# A minibinder at the helical face of a Nisaea SRPBCC protein

A glutamate near the C-terminus of the target, an SRPBCC domain-containing protein from Nisaea, stands out in this site: the starting binder meets it with both leucines and arginines. The binder has 69 residues and approaches mainly through its second helix. All structures and outcomes here are in silico predictions of how the proteins fit together, and none is measured.

Target sequence: MTLTFLKSPRGADPVVVEGRFKVPPERLFRAWTTPEDLLNWFGGDNMLETAKVDLRTGGSWHFTFEEKDGTRDVLHGEYLEVEAPSRLVFSWRHHKLTEAGRGEDTPASEVTLTFEADGEETFMRLVHRHVESEGSRSNIGGGWEASFSKIRALVEETATETAPLETA

Starting binder: MSEEQRFYEENLPQFEAMARLAARGGPYSPADRRLFAQVLSKLDKALQLFGREAPVSRYLAAQIRGAPR

Predicted structure:
């Protein structure tokens, strides 16, 4: 099947993913920054187990995924720019947790998200740069493609506001 | 059988689990959230393949709207 959101060539640096969504920028920004929303859409086939977000410049974010074999993938980083509702920039590191312990983090990569209003739609663009290997860039591109499909269905089909996880 | 019917039948156990989740309501466990996310991915695919008005698309959208909060 053709790719809807991934625009960069497979394995290219940077990885570029973009699309148009029938919601205002504020809804997409909230979906990216609210743990309750993130738990519903973030990730490909791996299921997001936890999401922690300290949404401020210099704040951290930390997501865990449980694999079928009981190991966990950890994604984490720091917010470098927070400009609601139009822009979010954060660093990205990954390591595994196994019974043997914590694996080594990947070198930091960086994600830039922009949300531009265009009539009743929003153009969302993600640029993920500095991922070191061609194989990792290809995998990350596939993950973002899958994630954009889920966030599109989530935000467009549940037009109502979702409550923040921490207030429930 | 039609492509839509095949899509529905291939995913029937998952869609039935989602229907039970939607009817039950919260609180939602991690497993419930995984199911919701998986069905959300299927809804987006159905919307692209068959359109918003297709029976499977309308069915899945209703399930998604019924489960969260």
């Amino acid at each position: 099947m053709t790719l809807t959101f991934l625009k960069s060539p497979r394995g290219a640096d940077p990885v570029v993913v973009e699309g148009r969504f029938k919601v205002p920028p504020e809804r997409l920004f909230r979906a990216w920054t609210t743990p309750e929303d993130l738990l519903n859409w973030f990730g490909g086939d791996n299921m997001l187990e936890t999401a922690k977000v300290d949404l401020r410049t210099g704040g951290s974010w930390h997501f865990t995924f449980e694999e079928k074999d009981g190991t966990r993938d950890v994604l984490h980083g720091e917010y470098l720019e927070v400009e609601a509702p139009s822009r979010l920039v954060f660093s990205w590191r990954h390591h595994k947790l196994t019974e043997a312990g914590r694996g080594e983090d990947t070198p930091a990569s960086e994600v830039t998200l922009t949300f531009e209003a265009d009539g009743e739609e929003t153009f969302m663009r993600l640029v993920h740069r500095h991922v070191e290997s061609e194989g990792s860039r290809s995998n990350i591109g596939g993950g973002w493609e899958a994630s954009f499909s889920k966030i599109r269905a989530l935000v467009e089909e549940t037009a109502t506001e979702t409550a923040p996880l921490e207030t429930a | 059988m039609s492509e839509e019917q095949r899509f529905y039948e291939e995913n029937l156990p998952q869609f039935e689990a989602m229907a039970r989740l939607a009817a039950r309501g919260g609180p939602y466990s991690p497993a419930d959230r995984r199911l919701f996310a998986q069905v959300l991915s299927k809804l987006d695919k159905a919307l692209q393949l068959f359109g918003r008005e297709a029976p499977v698309s309308r069915y899945l959208a209703a399930q998604i709207r019924g489960a969260p909060r």

Each mutant is made from, and compared with, the template, meaning the best design so far. Mutations are carried forward only where stated. Residues belong to the binder unless marked as the target's.

## Helix 2 and the flanking arginines

Scoring of F36S+R52E places its predicted binding below the template. Phe36 rests on target Asn40 and Leu154, while Arg52, in the loop after helix 2, forms a salt bridge with target Glu157 near target Lys22. The mutant has no reliable pose, so the loss of aromatic bulk and the charge reversal are only candidate causes.

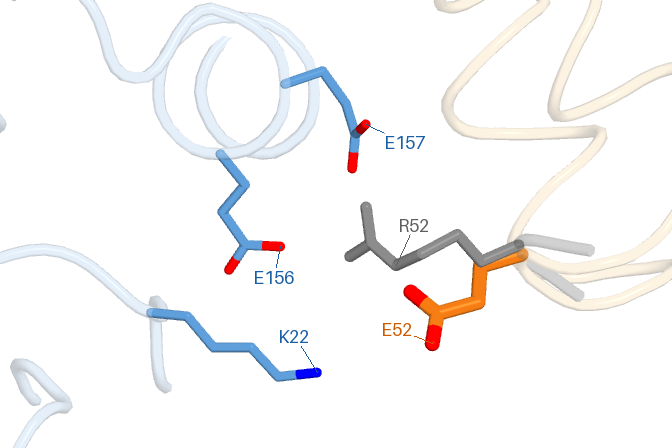
R52E overlaid on the template pose, with the old side chain gray, the new one orange, and target Lys22, Glu156 and Glu157 blue. Only one of the repeated predictions is pictured each time, with dashes for its possible hydrogen bonds; the text counts only contacts that most of the models share.

Due to L43F+R52F, the modelled interaction is undermined. Leu43 lies against target Ala153 and Glu157, where a rigid ring may fit poorly, and Phe52 cannot replace the arginine's salt bridge. The mutant's placement is too uncertain to separate these effects.

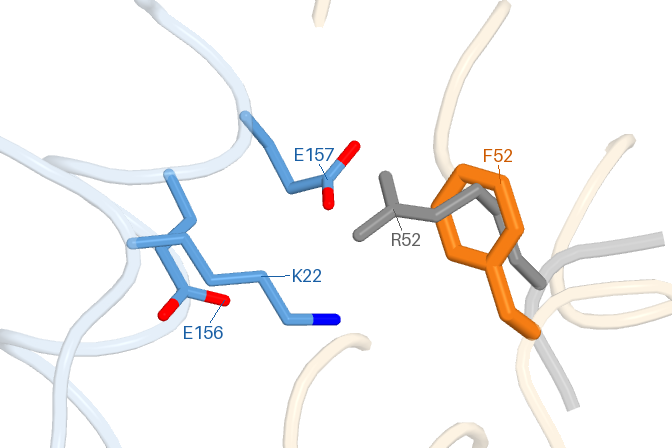
R52F overlaid on the template pose, near target Lys22, Glu156 and Glu157.

Applied to this binder, F36S+R65Q is predicted to be detrimental to binding. Serine again removes the ring from target Asn40 and Leu154, and glutamine removes the charge with which Arg65, on helix 3, pairs with target Glu157. No dependable complex emerges, and either loss could be responsible.

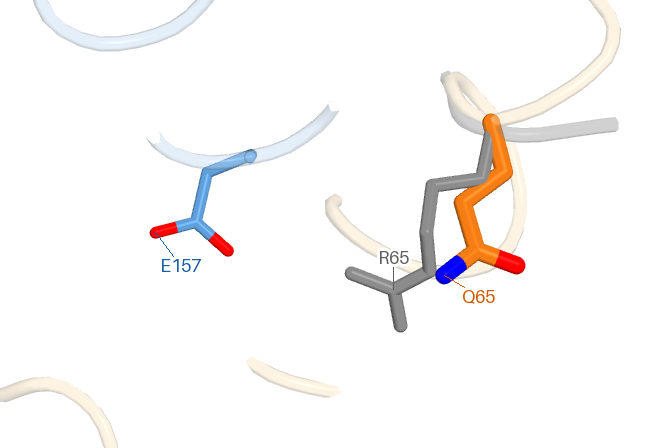
R65Q overlaid on the template pose, beside target Glu157.

With L43V+D44W, the computed complex seems more loosely bound. Asp44 hydrogen-bonds to target Ser149 and forms a salt bridge with target Arg152. Tryptophan is bulky and uncharged, while valine at 43 has less reach toward target Ala153, though the new contacts cannot be assigned.

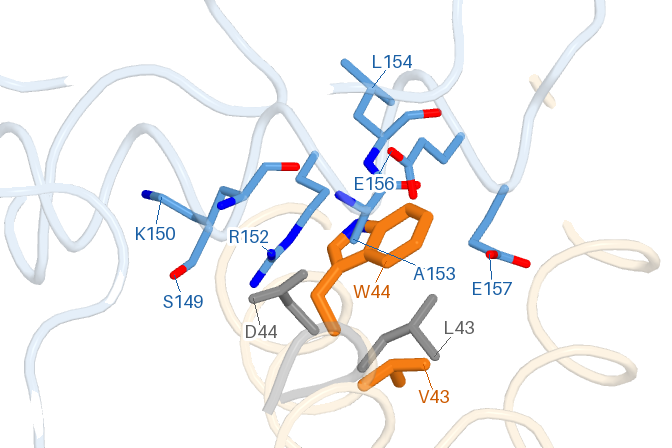
D44W and L43V overlaid on the template pose, facing target Ser149, Arg152, Ala153 and Glu157.

Should L40K+S41D+R69G be made, recognition of the target is expected to deteriorate. Leu40 nestles among target Lys150, Ala153 and Leu154, whereas Ser41 only grazes target Lys150 and Arg69 only grazes target Glu36. Putting a positive charge into a largely nonpolar contact beside a lysine is a plausible cost, but the pose is unresolved and no mutation is isolated.

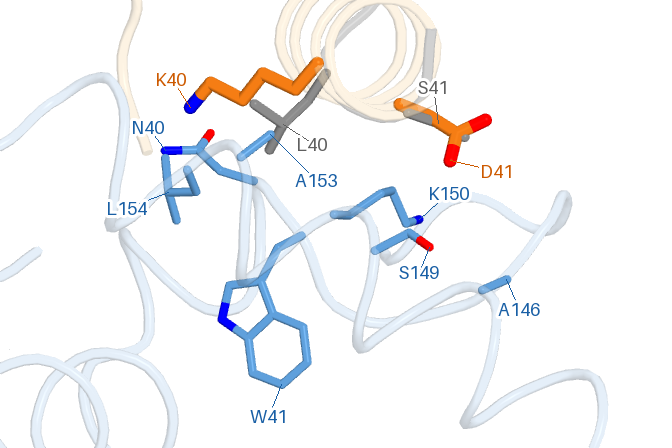
L40K and S41D overlaid on the template pose, near target Asn40, Lys150, Ala153 and Leu154.

Modeling suggests that, upon P30K+A37N, the binder gains affinity. Pro30 has no lasting contact, but Lys30 lies against target Met47 and pairs with target Glu66. Ala37 merely brushes the surface, whereas Asn37 hydrogen-bonds to target Lys150 and the backbone of target Asn40, as suits an amide that can both donate and accept.

Elsewhere, Gln48 trades packing on target Arg152 for a hydrogen bond to target Thr4, Asp44 leaves target Ala153, and Arg65 settles against target Glu157. Either mutation may account for the gain, and both enter the template.

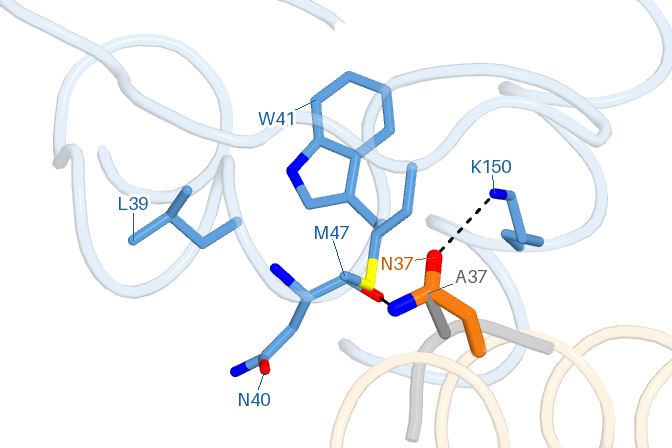
A37N among target Leu39, Asn40, Trp41, Met47 and Lys150.

Scoring of R33Y+D44W+L47F puts predicted binding far below the new template. Arg33 there touches target Met47, Asp44 engages target Ser149 and Arg152, and Leu47 leans on target Glu157. The mutant cannot be placed with confidence. Large aromatic groups may be ill suited to this partly charged surface, although D44W, seen here again, is not tested alone.

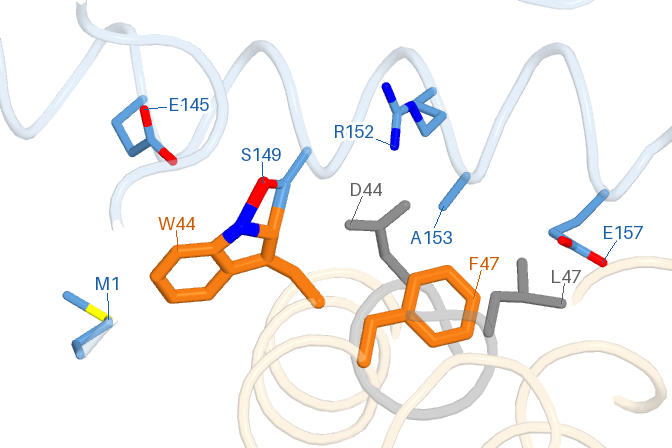
D44W and L47F near target Ser149, Arg152, Ala153 and Glu157.

Due to F36L+R52T+P68V, the predicted interaction is severely undermined. Leucine offers target Asn40 and Leu154 less surface than Phe36 does, and threonine cannot keep the salt bridges that Arg52 now makes with target Glu156 and Glu157. Pro68 hardly reaches target Thr158. Without a trustworthy pose, the share of each mutation is unknown.

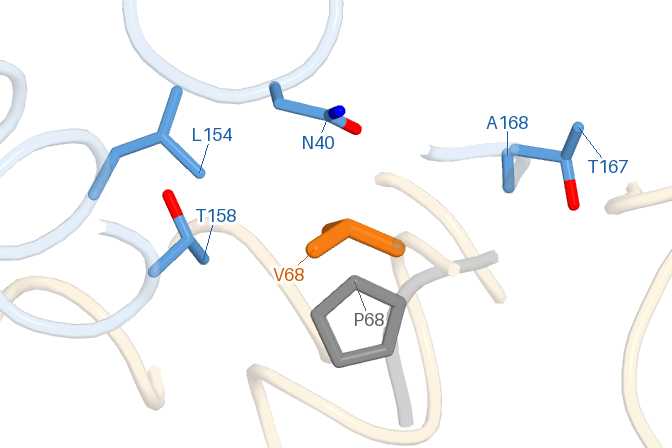
P68V with target Asn40, Leu154 and Thr158.

Applied alone, R65E is predicted to be detrimental to binding. Arg65 lies along target Glu157 and Thr158 in this template. The mutant's geometry is uncertain, but a carboxylate here would probably be repelled by the target glutamate.

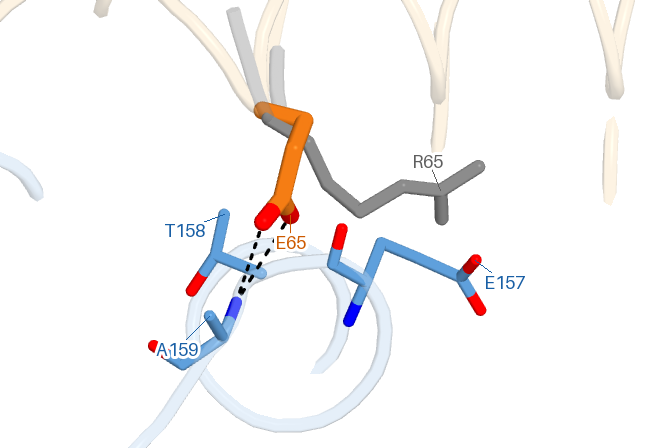
R65E beside target Glu157, Thr158 and Ala159.

With R52H, the modelled complex seems more loosely bound. Histidine is shorter than arginine and mostly neutral, so it is unlikely to maintain the salt bridges to target Glu156 and Glu157. No firm pose is obtained, but the result suggests that this pairing outweighs any repulsion from target Lys22 in this template.

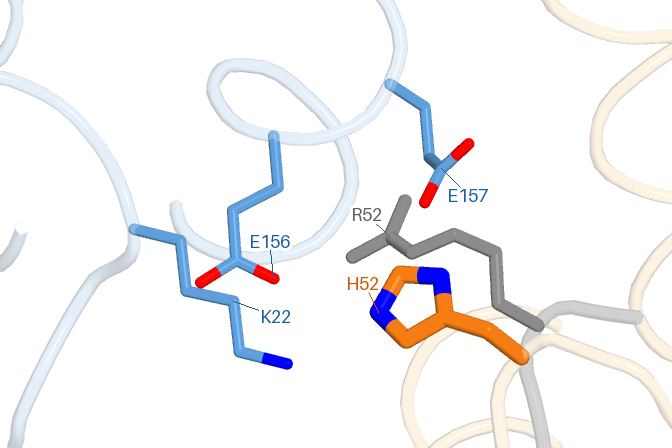
R52H near target Lys22, Glu156 and Glu157.

## Helix 1 and the contact face of helix 2

Should L12R be made, recognition of the target is predicted to improve greatly. Neither leucine nor arginine at this helix 1 position holds a steady contact with the target. Elsewhere, Arg34 gains a salt bridge to target Glu66, Arg69 meets target Thr158, and Gln48 returns from target Thr4 to target Arg152. Arg52 loses its bridge to target Glu156, and Arg65 its packing on target Glu157. The effect appears indirect, and the contacts do not explain its size. L12R joins the template.

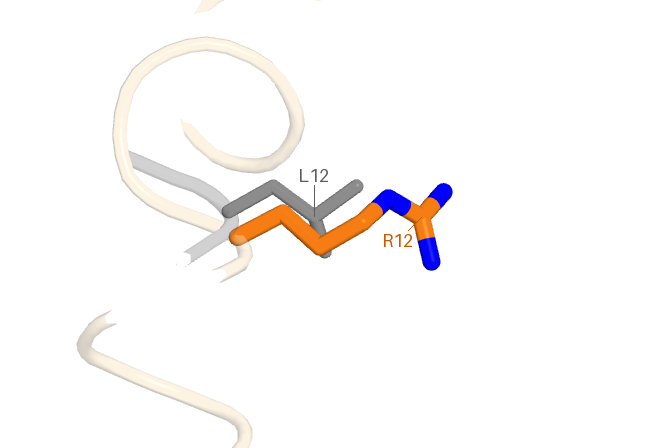
L12R, with no target residue close enough to be drawn.

Modeling suggests that, upon D44V+L47R+Q48E, the binder gains substantial affinity. Val44 gives up the aspartate's polar bonds to target Ser149 and Arg152 and instead packs against target Ser149 and Lys150. Arg47 turns a nonpolar contact with target Glu157 into a salt bridge. Glu48 has no stable partner, whereas Gln48 touches target Arg152.

The pose also shifts. Asn37 adds hydrogen bonds to the backbone of target Leu39 and, through its own backbone, to target Lys150. Leu43 draws back from target Ala153 and Glu157, and Arg65 loses a hydrogen bond to the backbone of target Glu157. Better charge matching and closer seating of Asn37 may both contribute, and the mutations are carried forward together.

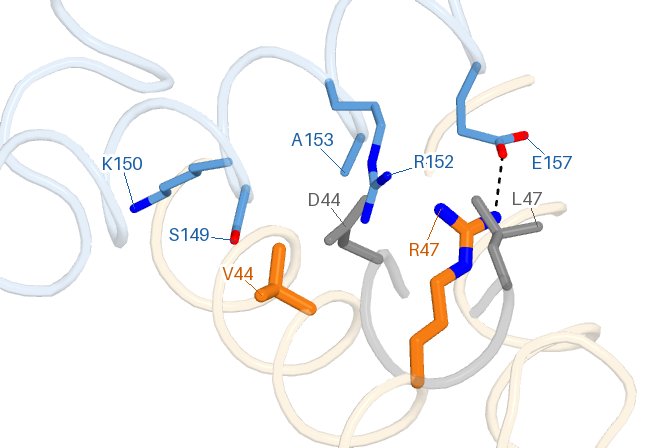
D44V and L47R facing target Ser149, Lys150, Arg152, Ala153 and Glu157.

Scoring of F36V+L40Y places its predicted binding far below the template. Val36 loses the phenylalanine's contact with target Leu154 and scarcely reaches target Asn40. Tyr40 keeps the leucine's partners and adds target Asn40, while Arg33 parts from target Leu39. Extra bulk at 40 apparently fails to replace the ring at 36, and may carry a cost of its own.

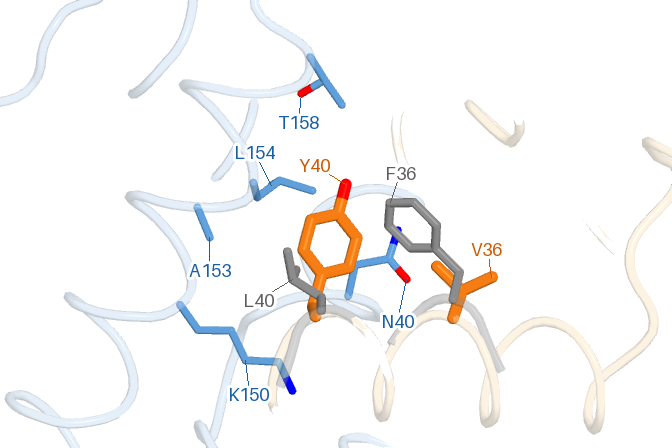
L40Y and F36V against target Asn40, Lys150, Ala153 and Leu154.

Due to R34A+L43R, the computed interaction is strongly undermined. Ala34 still touches target Met47 but forfeits the salt bridge to target Glu66. Where Leu43 makes only glancing contact, Arg43 hydrogen-bonds to the backbone of target Ala153 and Glu156. The binder moves, and Arg47 exchanges its bridge with target Glu157 for a position beside the like charge of target Arg152. The new hydrogen bonds seem not to repay the disrupted charge pairing.

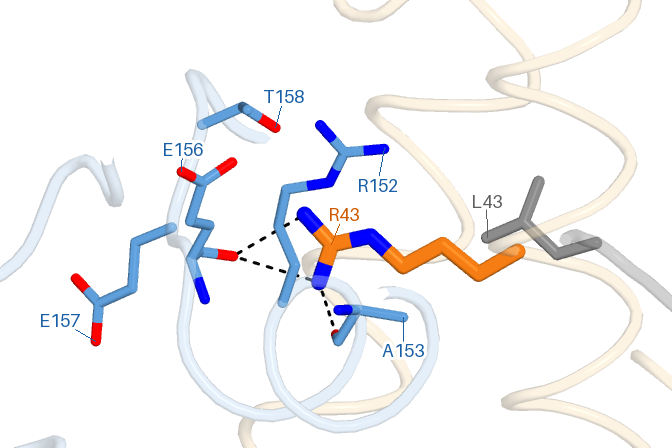
L43R near target Arg152, Ala153, Glu156 and Glu157.

## Helix 3, the loops and the start of helix 2

Applied to this binder, I64Y is predicted to be detrimental to binding. Ile64 rests on target Glu157, whereas tyrosine reaches target Leu154 and Thr158. Phe36 then loses its packing on target Asn40 and Leu154, and Arg33 leaves target Leu39. The larger ring probably competes with Phe36 for the same patch.

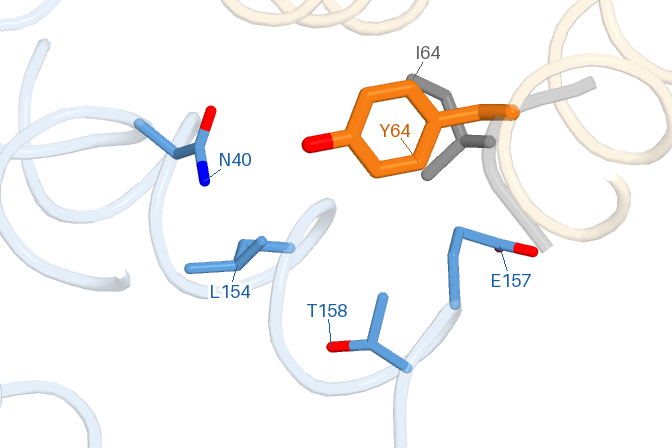
I64Y with target Asn40, Leu154, Glu157 and Thr158.

With Y28M, the modelled complex seems about as tightly bound as before. Neither side chain at this loop position engages the target consistently, which fits the neutral result. The template keeps Tyr28.

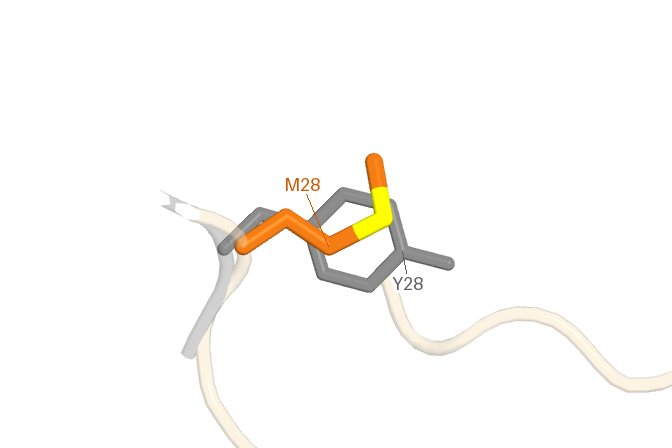
Y28M, with no target residue within drawing distance.

Should R33E+R69S be made, recognition is expected to deteriorate sharply. Arg33 lies on target Leu39, and Arg69 packs against target Thr158 while its backbone hydrogen-bonds to target Glu161. The mutant finds no convincing pose. Shorter side chains and the loss of positive charge near an acidic surface could both matter.

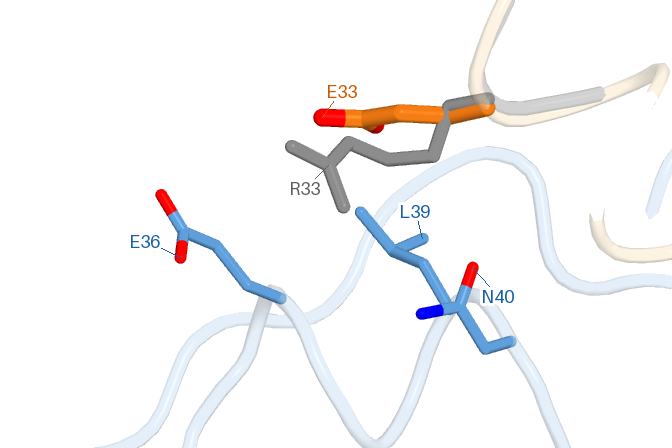
R33E overlaid on the template pose, near target Glu36, Leu39 and Asn40.

Modeling suggests that, upon F36I+R65E, the binder loses considerable affinity. Ile36 retains target Asn40 but not target Leu154, and Glu65 makes only fleeting contact where Arg65 pairs with target Glu157. As the pose shifts, Asn37 gains contacts with target Trp41 and Phe42 but loses backbone-mediated hydrogen bonds with target Asn40 and Lys150. Ser41 also loses its bond to target Asp45. R65E is unfavorable alone in an earlier template and likely contributes here, while the part played by F36I is not isolated.

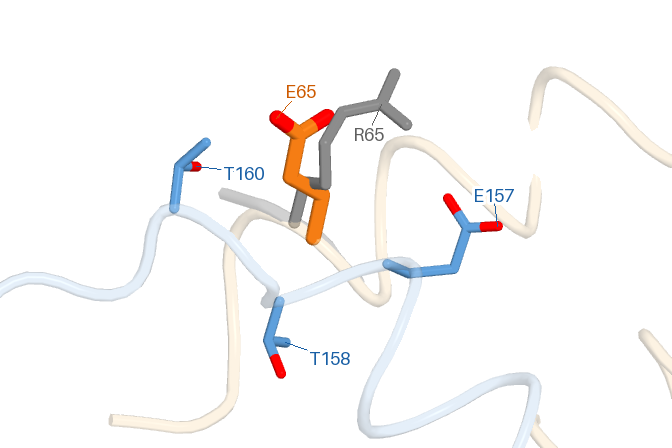
R65E beside target Glu157, Thr158 and Thr160.

Scoring of R52I leaves predicted binding about level with the template. Arg52 now has no salt bridge and sits near the like charge of target Arg152, and Ile52 makes no persistent contact. Compared with R52H, this suggests that the arginine matters when it reaches the target's glutamates and is dispensable otherwise. The template retains Arg52.

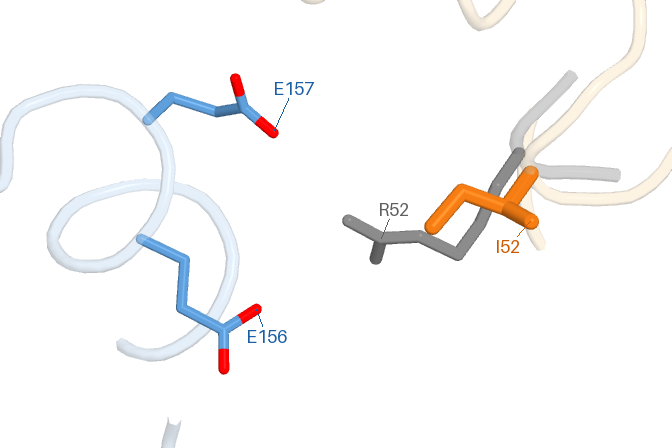
R52I with target Glu156 and Glu157.

## The complete interface

The best design overall is L12R+P30K+A37N+D44V+L47R+Q48E. Its predicted binding is far better than that of the starting binder, and its interface is modelled with confidence.

Final binder: MSEEQRFYEENRPQFEAMARLAARGGPYSKADRRLFNQVLSKLVKARELFGREAPVSRYLAAQIRGAPR

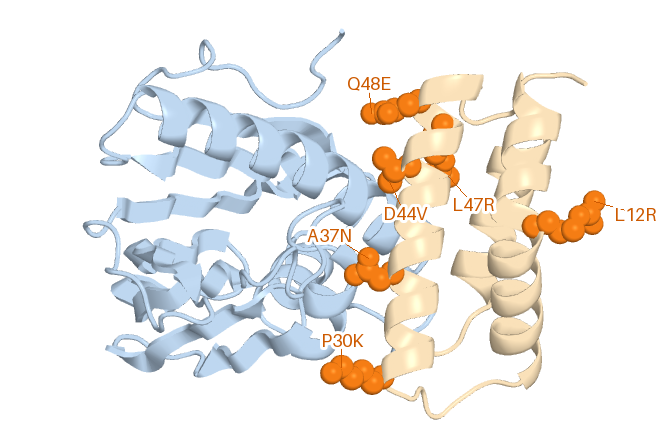
The final complex, with the target pale blue, the binder pale orange, and side chains that differ from the start as orange spheres.

The predictions favor a nonpolar center on helix 2: Phe36 against target Asn40 and Leu154, Leu40 among target Lys150, Ala153 and Leu154, and a compact Val44 beside target Ser149. Small polar side chains border it. Asn37 bonds to target Lys150 and the backbone of target Leu39 and Asn40, and Ser41 bonds to target Asp45 and Lys150.

Around this center they favor long, positive side chains. Arg47 and Arg65 pair with target Glu157, on which Ala61 and Ile64 also pack. Arg34 pairs with target Glu66, and Lys30, in the final pose, with target Glu49. Arg33 and Arg69 cover target Leu39 and Thr158, respectively, and Arg12 is preferred despite having no steady contact.

Single mutations argue against an acid at 65, a large ring at 64, and replacing Arg52 while it holds salt bridges. Less directly, the combined mutants argue against shrinking Phe36, placing lysine or tyrosine at 40, enlarging 43, putting tryptophan at 44, or removing the arginines at 33, 34 and 69. Added contacts are not favored when they displace the central packing or break the charge pairs at target Glu157.